# Mutating a minibinder against ATP-binding cassette sub-family F member 3-like

The target was ATP-binding cassette sub-family F member 3-like from Pollicipes pollicipes.

Target sequence: MAARIVRDAFPHMDEDLFQYVEGVLDSGEEFESGDDVYEAIGGIVEQVAGDDSEHVVRLLCDRVMAQLRVSAPDGHQVANGGRKRLEGA

Starting binder: DEEEKIERLIELVIKLAKRIIKRAIRRLKAAGGNGKARVRIIRRAARLIAHLVRFLIRRVIEELKKAEQ

The predicted pose of the binder on its target:
Amino acid sequence: MAARIVRDAFPHMDEDLFQYVEGVLDSGEEFESGDDVYEAIGGIVEQVAGDDSEHVVRLLCDRVMAQLRVSAPDGHQVANGGRKRLEGA
Amino acid sequence: DEEEKIERLIELVIKLAKRIIKRAIRRLKAAGGNGKARVRIIRRAARLIAHLVRFLIRRVIEELKKAEQ
């Protein structure tokens, strides 16, 4: 999940702030760039990261966008090789 | 105090909503009369604003609960 990138960067993030971020990223919105992601969540993430964190938050949003692209082209991530879960279906 | 914190949260939400609307206006101008693109742009802006409003309401309720203790 792309929201994990934000959680990993700010593991002590307030749960309400994280739920906003997760809700936006999981809403099915089509983001075209890291700038789109920043406009959607950047101000909230800056509440955790501090006032002079715009650069760091923009880089984080670029990473979020990269993950969204990986997830979007196939509609889901390909699970093969050693990643196969023990699903007997 | 709680009232000041709530005012700061409202200011944050307004600031973020302005960014969302400004971007949406810019994209609507670029889309022109393309109806599908215009619907998508408006829907995105509305969803983002709805998420901001839910966040604000949740935080206001949390602050009011603290004040009642």

All structures and outcomes here came from computational prediction of the binding interface, not from measurement.

## Step 1: R40->G + H51->V + F55->T

R40->G + H51->V + F55->T lowered predicted affinity relative to the starting binder, which remained the parent. On the binder's second helix, H51 had rested against target Y20, G23 and V24, and F55 against target D16, L17, Y20 and I44, while R40 only grazed target E30. The variant could not be placed reliably. Smaller side chains probably sacrificed packing, but no single mutation could be blamed.

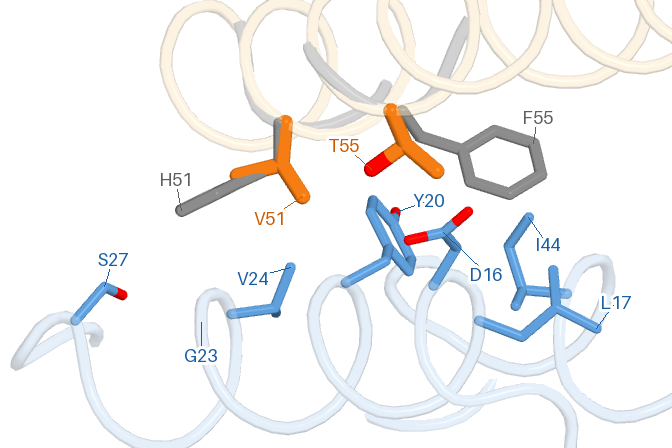
H51->V + F55->T overlaid on the parent's pose, with old side chains gray, new ones orange, and target residues including L17, Y20 and V24 blue. Throughout, dashed lines are the polar contacts of just the one model drawn; only those that persist from model to model count as bonds in the text.

## Step 2: R23->L

Predicted affinity was lower with R23->L, and the parent was kept. This first-helix arginine had formed salt bridges with target D35 and D36 and lain against target D36 and E39. The leucine variant had no dependable pose, perhaps because a hydrocarbon side chain offered this acidic patch no complementary charge.

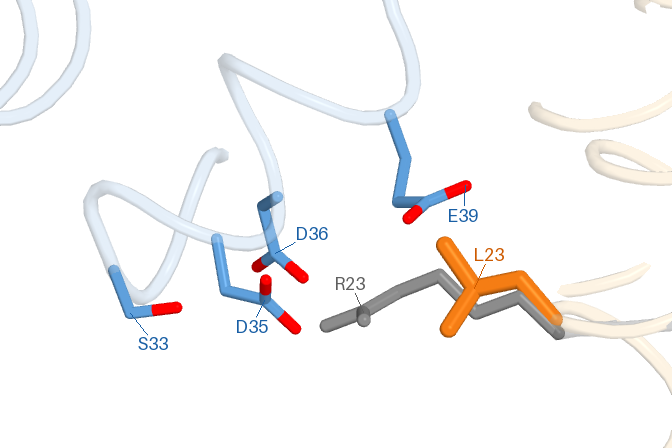
R23->L overlaid on the parent's pose beside target D35, D36 and E39.

## Step 3: R44->Y + L48->S + R58->N

The combination R44->Y + L48->S + R58->N gave lower predicted affinity and was dropped. Along the second helix, binder R44 had paired with target D36, hydrogen-bonded to the target's E30 backbone and leaned on its E29 and F31. Binder L48 had covered target V24 and A40, and binder R58 had touched target D16. Lost charge and lost hydrophobic surface were both plausible causes, though the variant's placement was uncertain.

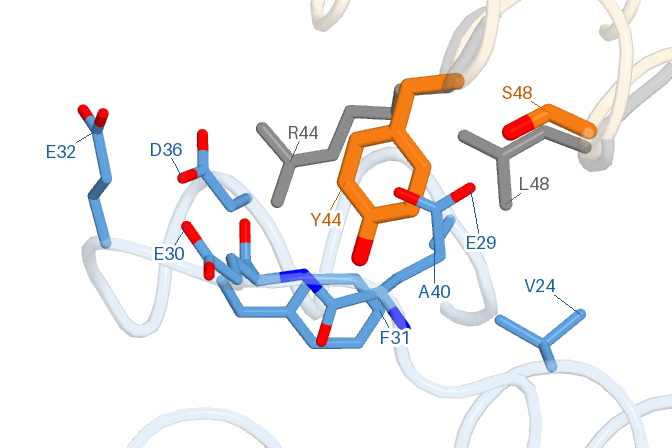
R44->Y + L48->S overlaid on the parent's pose near target V24, E29, D36 and A40.

## Step 4: E62->R

E62->R raised predicted affinity, making this variant the parent. Late in the second helix, the glutamate had sat near the similarly negative target D16, whereas arginine formed a salt bridge with it. Turning repulsion into attraction likely explained the gain.

Elsewhere, binder R19 gained a hydrogen bond to target Y38 and a salt bridge to target E46. Binder R27 lost its bridge to target E32, and binder R23 and F55 stopped packing against target D36 and Y20, respectively.

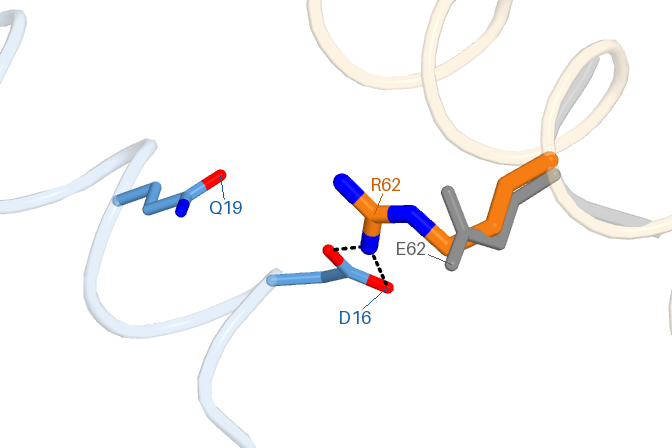
E62->R near target D16 and Q19, with the old binder overlaid on the new pose.

## Step 5: L9->M + R27->K + F55->L

With L9->M + R27->K + F55->L, predicted affinity was much higher, and all three mutations entered the parent. On the first helix, L9 had lacked a steady partner, while methionine just brushed target L17. Binder R27 had by now paired with target D35 and D36, and lysine bridged to target E39 instead. Binder L55 retained the phenylalanine's contacts with target D16 and L17 and restored packing against target Y20. This step alone could not separate their contributions.

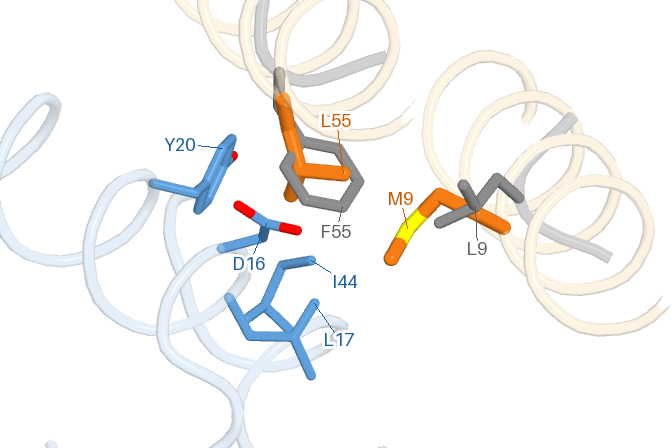
F55->L + L9->M beside target D16, L17, Y20 and I44.

## Step 6: L55->F

Reverting one mutation, L55->F, made predicted affinity much lower, so leucine stayed. Both side chains touched target D16, L17 and Y20, and binder R23 even gained a salt bridge with target D35, so the contacts did not explain the loss. The reversal did show that leucine mattered in this parent, possibly because its branched shape fitted better than a flat ring.

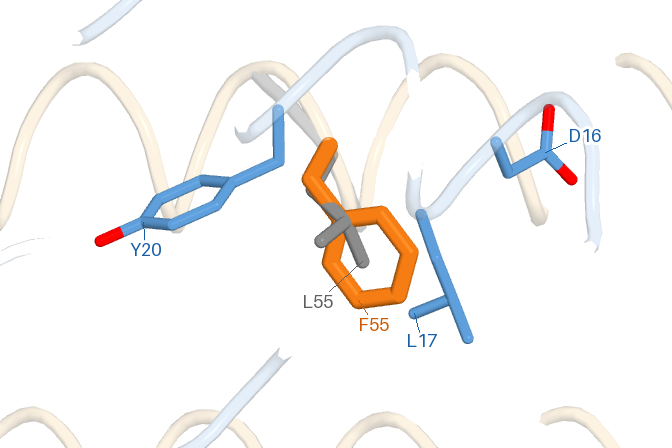
L55->F near target D16, L17 and Y20, with the old binder overlaid on the new pose.

## Step 7: L52->F

Predicted affinity fell sharply with L52->F, which was discarded. The second-helix leucine had rested on target Y20, and phenylalanine reached target I44 as well. However, binder R44 lost its packing against target F31, as did binder H51 against target G23. The larger ring may have gained its own contact by displacing the rest of the helix.

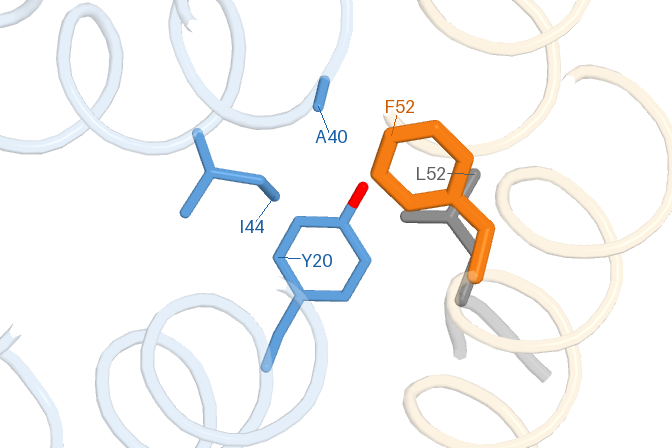
L52->F among target Y20, A40 and I44.

## Step 8: L12->A

L12->A left predicted affinity far below the parent's and was not retained. On the first helix, alanine still touched target Q47, as leucine had, and binder L16 gained contact with target Y20. The contacts gave no clear cause, although a methyl group probably buried less surface against the same partner.

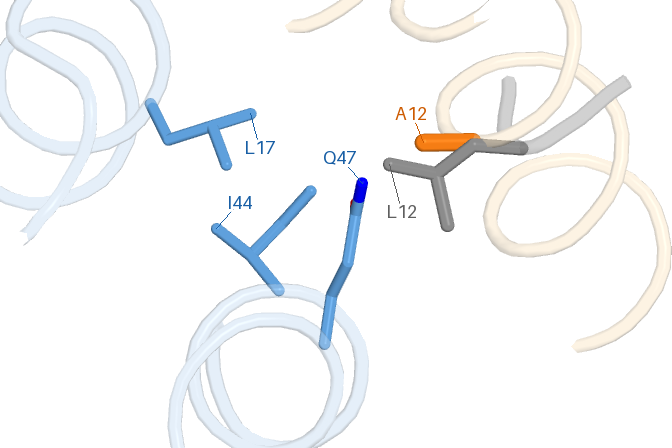
L12->A beside target L17, I44 and Q47.

## Step 9: L12->H

Much lower predicted affinity also followed L12->H, leaving the parent unchanged. Leucine had lain against target Q47, but the histidine variant yielded no trustworthy arrangement. Together with the alanine result, this suggested that the position needed both bulk and nonpolar character.

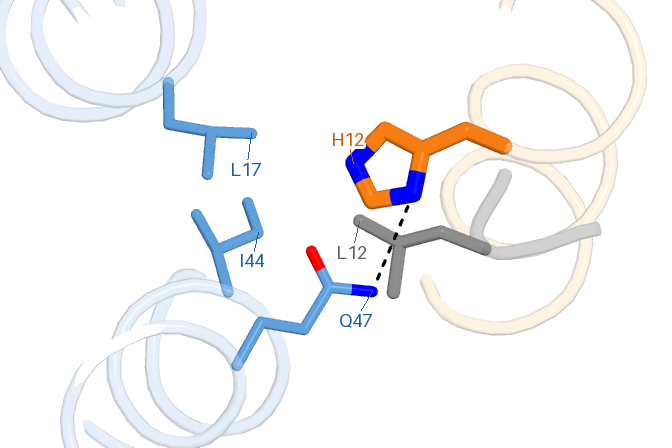
L12->H with target L17, I44 and Q47.

## Step 10: L55->Y + R58->Q + R62->K

L55->Y + R58->Q + R62->K greatly lowered predicted affinity and was set aside. Tyrosine kept the leucine's contacts with target D16, L17 and Y20, and lysine preserved the salt bridge to target D16. Glutamine lost the arginine's contact with target Q19. Binder R59 gained packing against target D16 but lost its bridge to target D14, and binder R44 came off target F31. A ring at binder position 55 was a reasonable suspect after step 6, but was not isolated here.

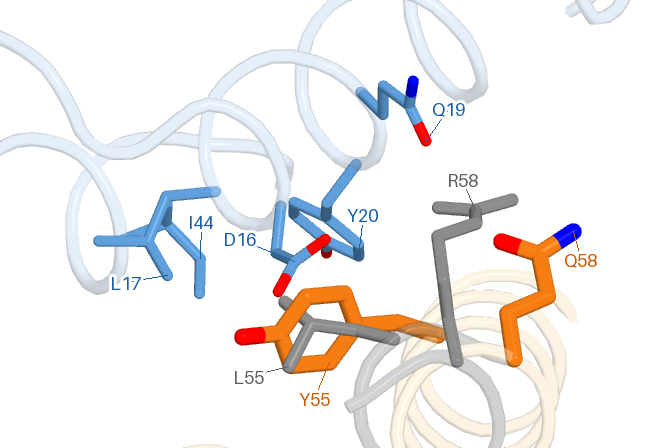
L55->Y + R58->Q near target D16, L17, Q19 and Y20.

## Step 11: L16->A

Predicted affinity was lower after L16->A, so the parent stood. This first-helix leucine had covered target G43 and I44, while alanine reached only the latter. Glycine leaves room for a partner's side chain, which alanine probably filled poorly. Binder R19 and L52 picked up target G43 and I44, respectively, but binder R44 lost target F31, and binder R23 approached the like-charged target R58.

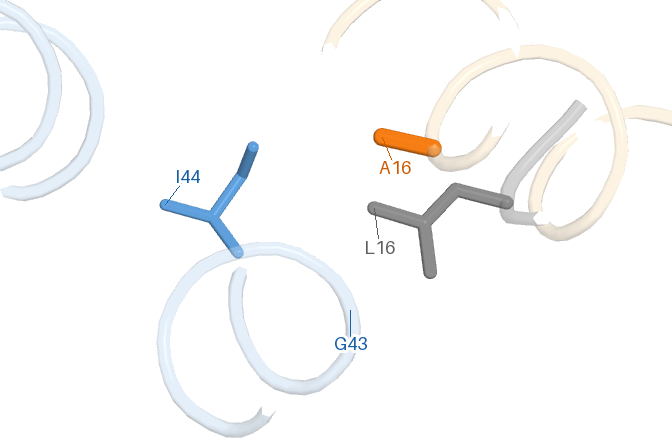
L16->A beside target G43 and I44.

## Step 12: R44->Y

On its own, R44->Y produced much lower predicted affinity and was rejected. In the parent, arginine formed salt bridges with target E29 and D36, hydrogen-bonded to the target's E30 backbone and lay along its E29 and F31. The variant's binding mode was unresolved. A neutral ring presumably could not replace that combination of charge, reach and hydrogen bonding.

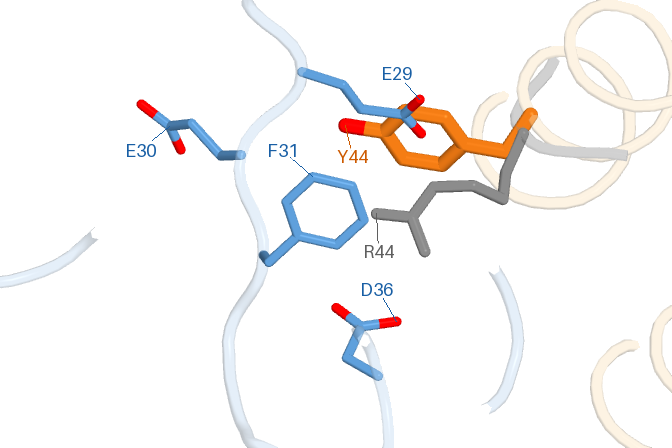
R44->Y overlaid on the parent's pose near target E29, E30, F31 and D36.

## Step 13: R47->F + L48->F + L52->W

Predicted affinity dropped steeply with R47->F + L48->F + L52->W, and none was kept. Binder R47 had formed a salt bridge with target E29, while the leucines had covered target V24, A40 and Y20. No reliable complex emerged. The aromatic side chains may have crowded the second helix's binding face, besides removing a useful charge.

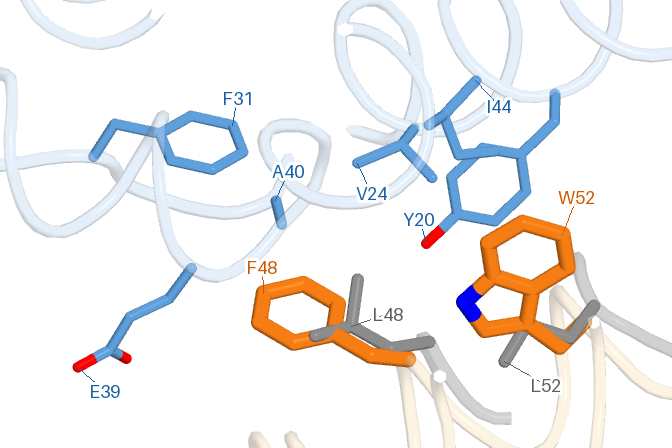
L48->F + L52->W among target Y20, V24, A40 and I44.

## Step 14: L48->Y

The L48->Y variant had lower predicted affinity and did not replace the parent. Tyrosine retained the leucine's contacts with target V24 and A40, reached target E29 and E39, and hydrogen-bonded to that E29. Meanwhile, binder R44 lost target F31, and binder R23 neared the positive target R58. Accommodating the ring apparently cost more than its new contacts returned.

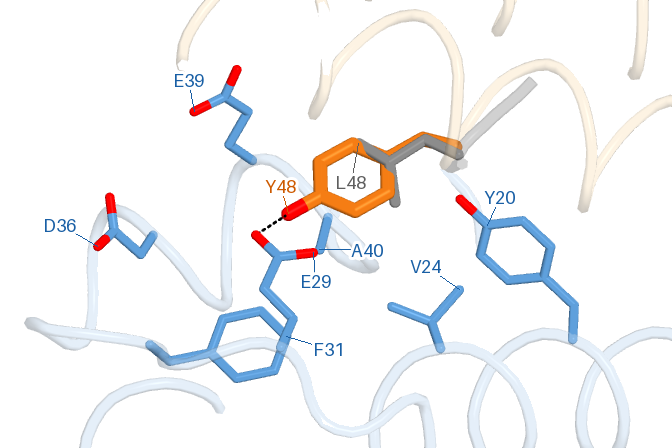
L48->Y near target V24, E29, E39 and A40.

## Step 15: L48->R + H51->G + L52->E

L48->R + H51->G + L52->E sent predicted affinity far lower, and the parent was retained. The original side chains had together covered target Y20, G23, V24 and A40, and the variant could not be positioned with confidence. Burying charges on this largely nonpolar patch was probably costly, and glycine may also have loosened the helix.

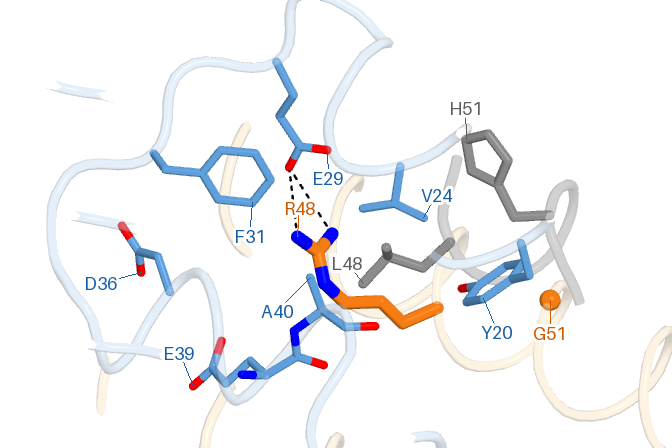
L48->R + H51->G beside target Y20, V24, E29 and A40.

## Step 16: I20->H

Predicted affinity was higher with I20->H, which was carried forward. The first-helix isoleucine had made no steady target contact, whereas histidine lightly touched target Y20, E39 and A40. Binder R23 exchanged its salt bridge with target E39 for a hydrogen bond to that residue's backbone, and binder R19 lost its bridge to target E46. The helix may have settled more favorably, but these mixed changes did not clearly explain the gain.

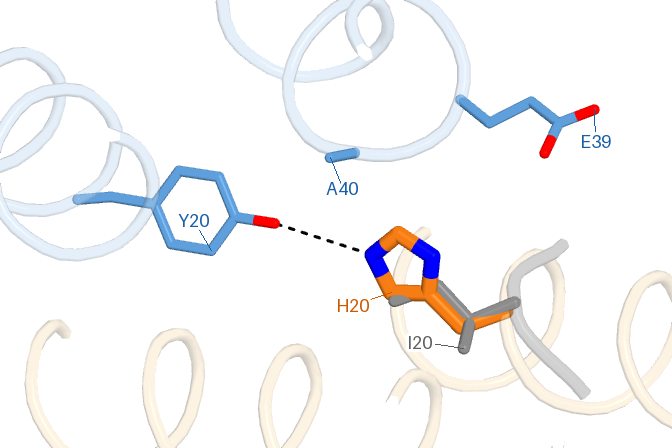
I20->H near target Y20, E39 and A40.

## The resulting design

The best design carried L9->M + I20->H + R27->K + F55->L + E62->R. Its interface was modelled with confidence, and its predicted affinity was much higher than the starting binder's.

Final binder: DEEEKIERMIELVIKLAKRHIKRAIRKLKAAGGNGKARVRIIRRAARLIAHLVRLLIRRVIRELKKAEQ

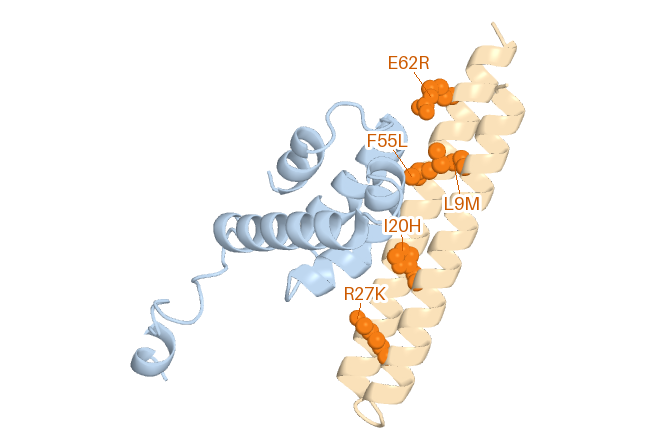
The whole final complex, with the target pale blue, the binder pale orange and side chains differing from the start as orange spheres.

## What this target wanted from a binder

The predictions favored a leucine-rich center: binder L12 against target Q47, L16 against target G43 and I44, L48 against target V24 and A40, and L52 and L55 around target Y20. Binder H51 shared that surface but was never changed alone. Histidine was preferred to isoleucine at binder position 20, and binder M9 ended up resting on target L17.

Around this center, the models favored positive side chains facing the target's acids. Arginine was best supported at binder position 44, facing target E29 and D36, at 62, facing target D16, and at 23, beside target E39. Binder K27, R40 and R59 supplied further salt bridges whose separate value was untested.

The predictions disfavored aromatic rings at binder positions 44, 48, 52 and 55, alanine at 12 or 16, histidine at 12, leucine at 23, and negative charge beside target D16. Preserving the fit of the leucines appeared to matter more than reaching extra target residues with larger side chains.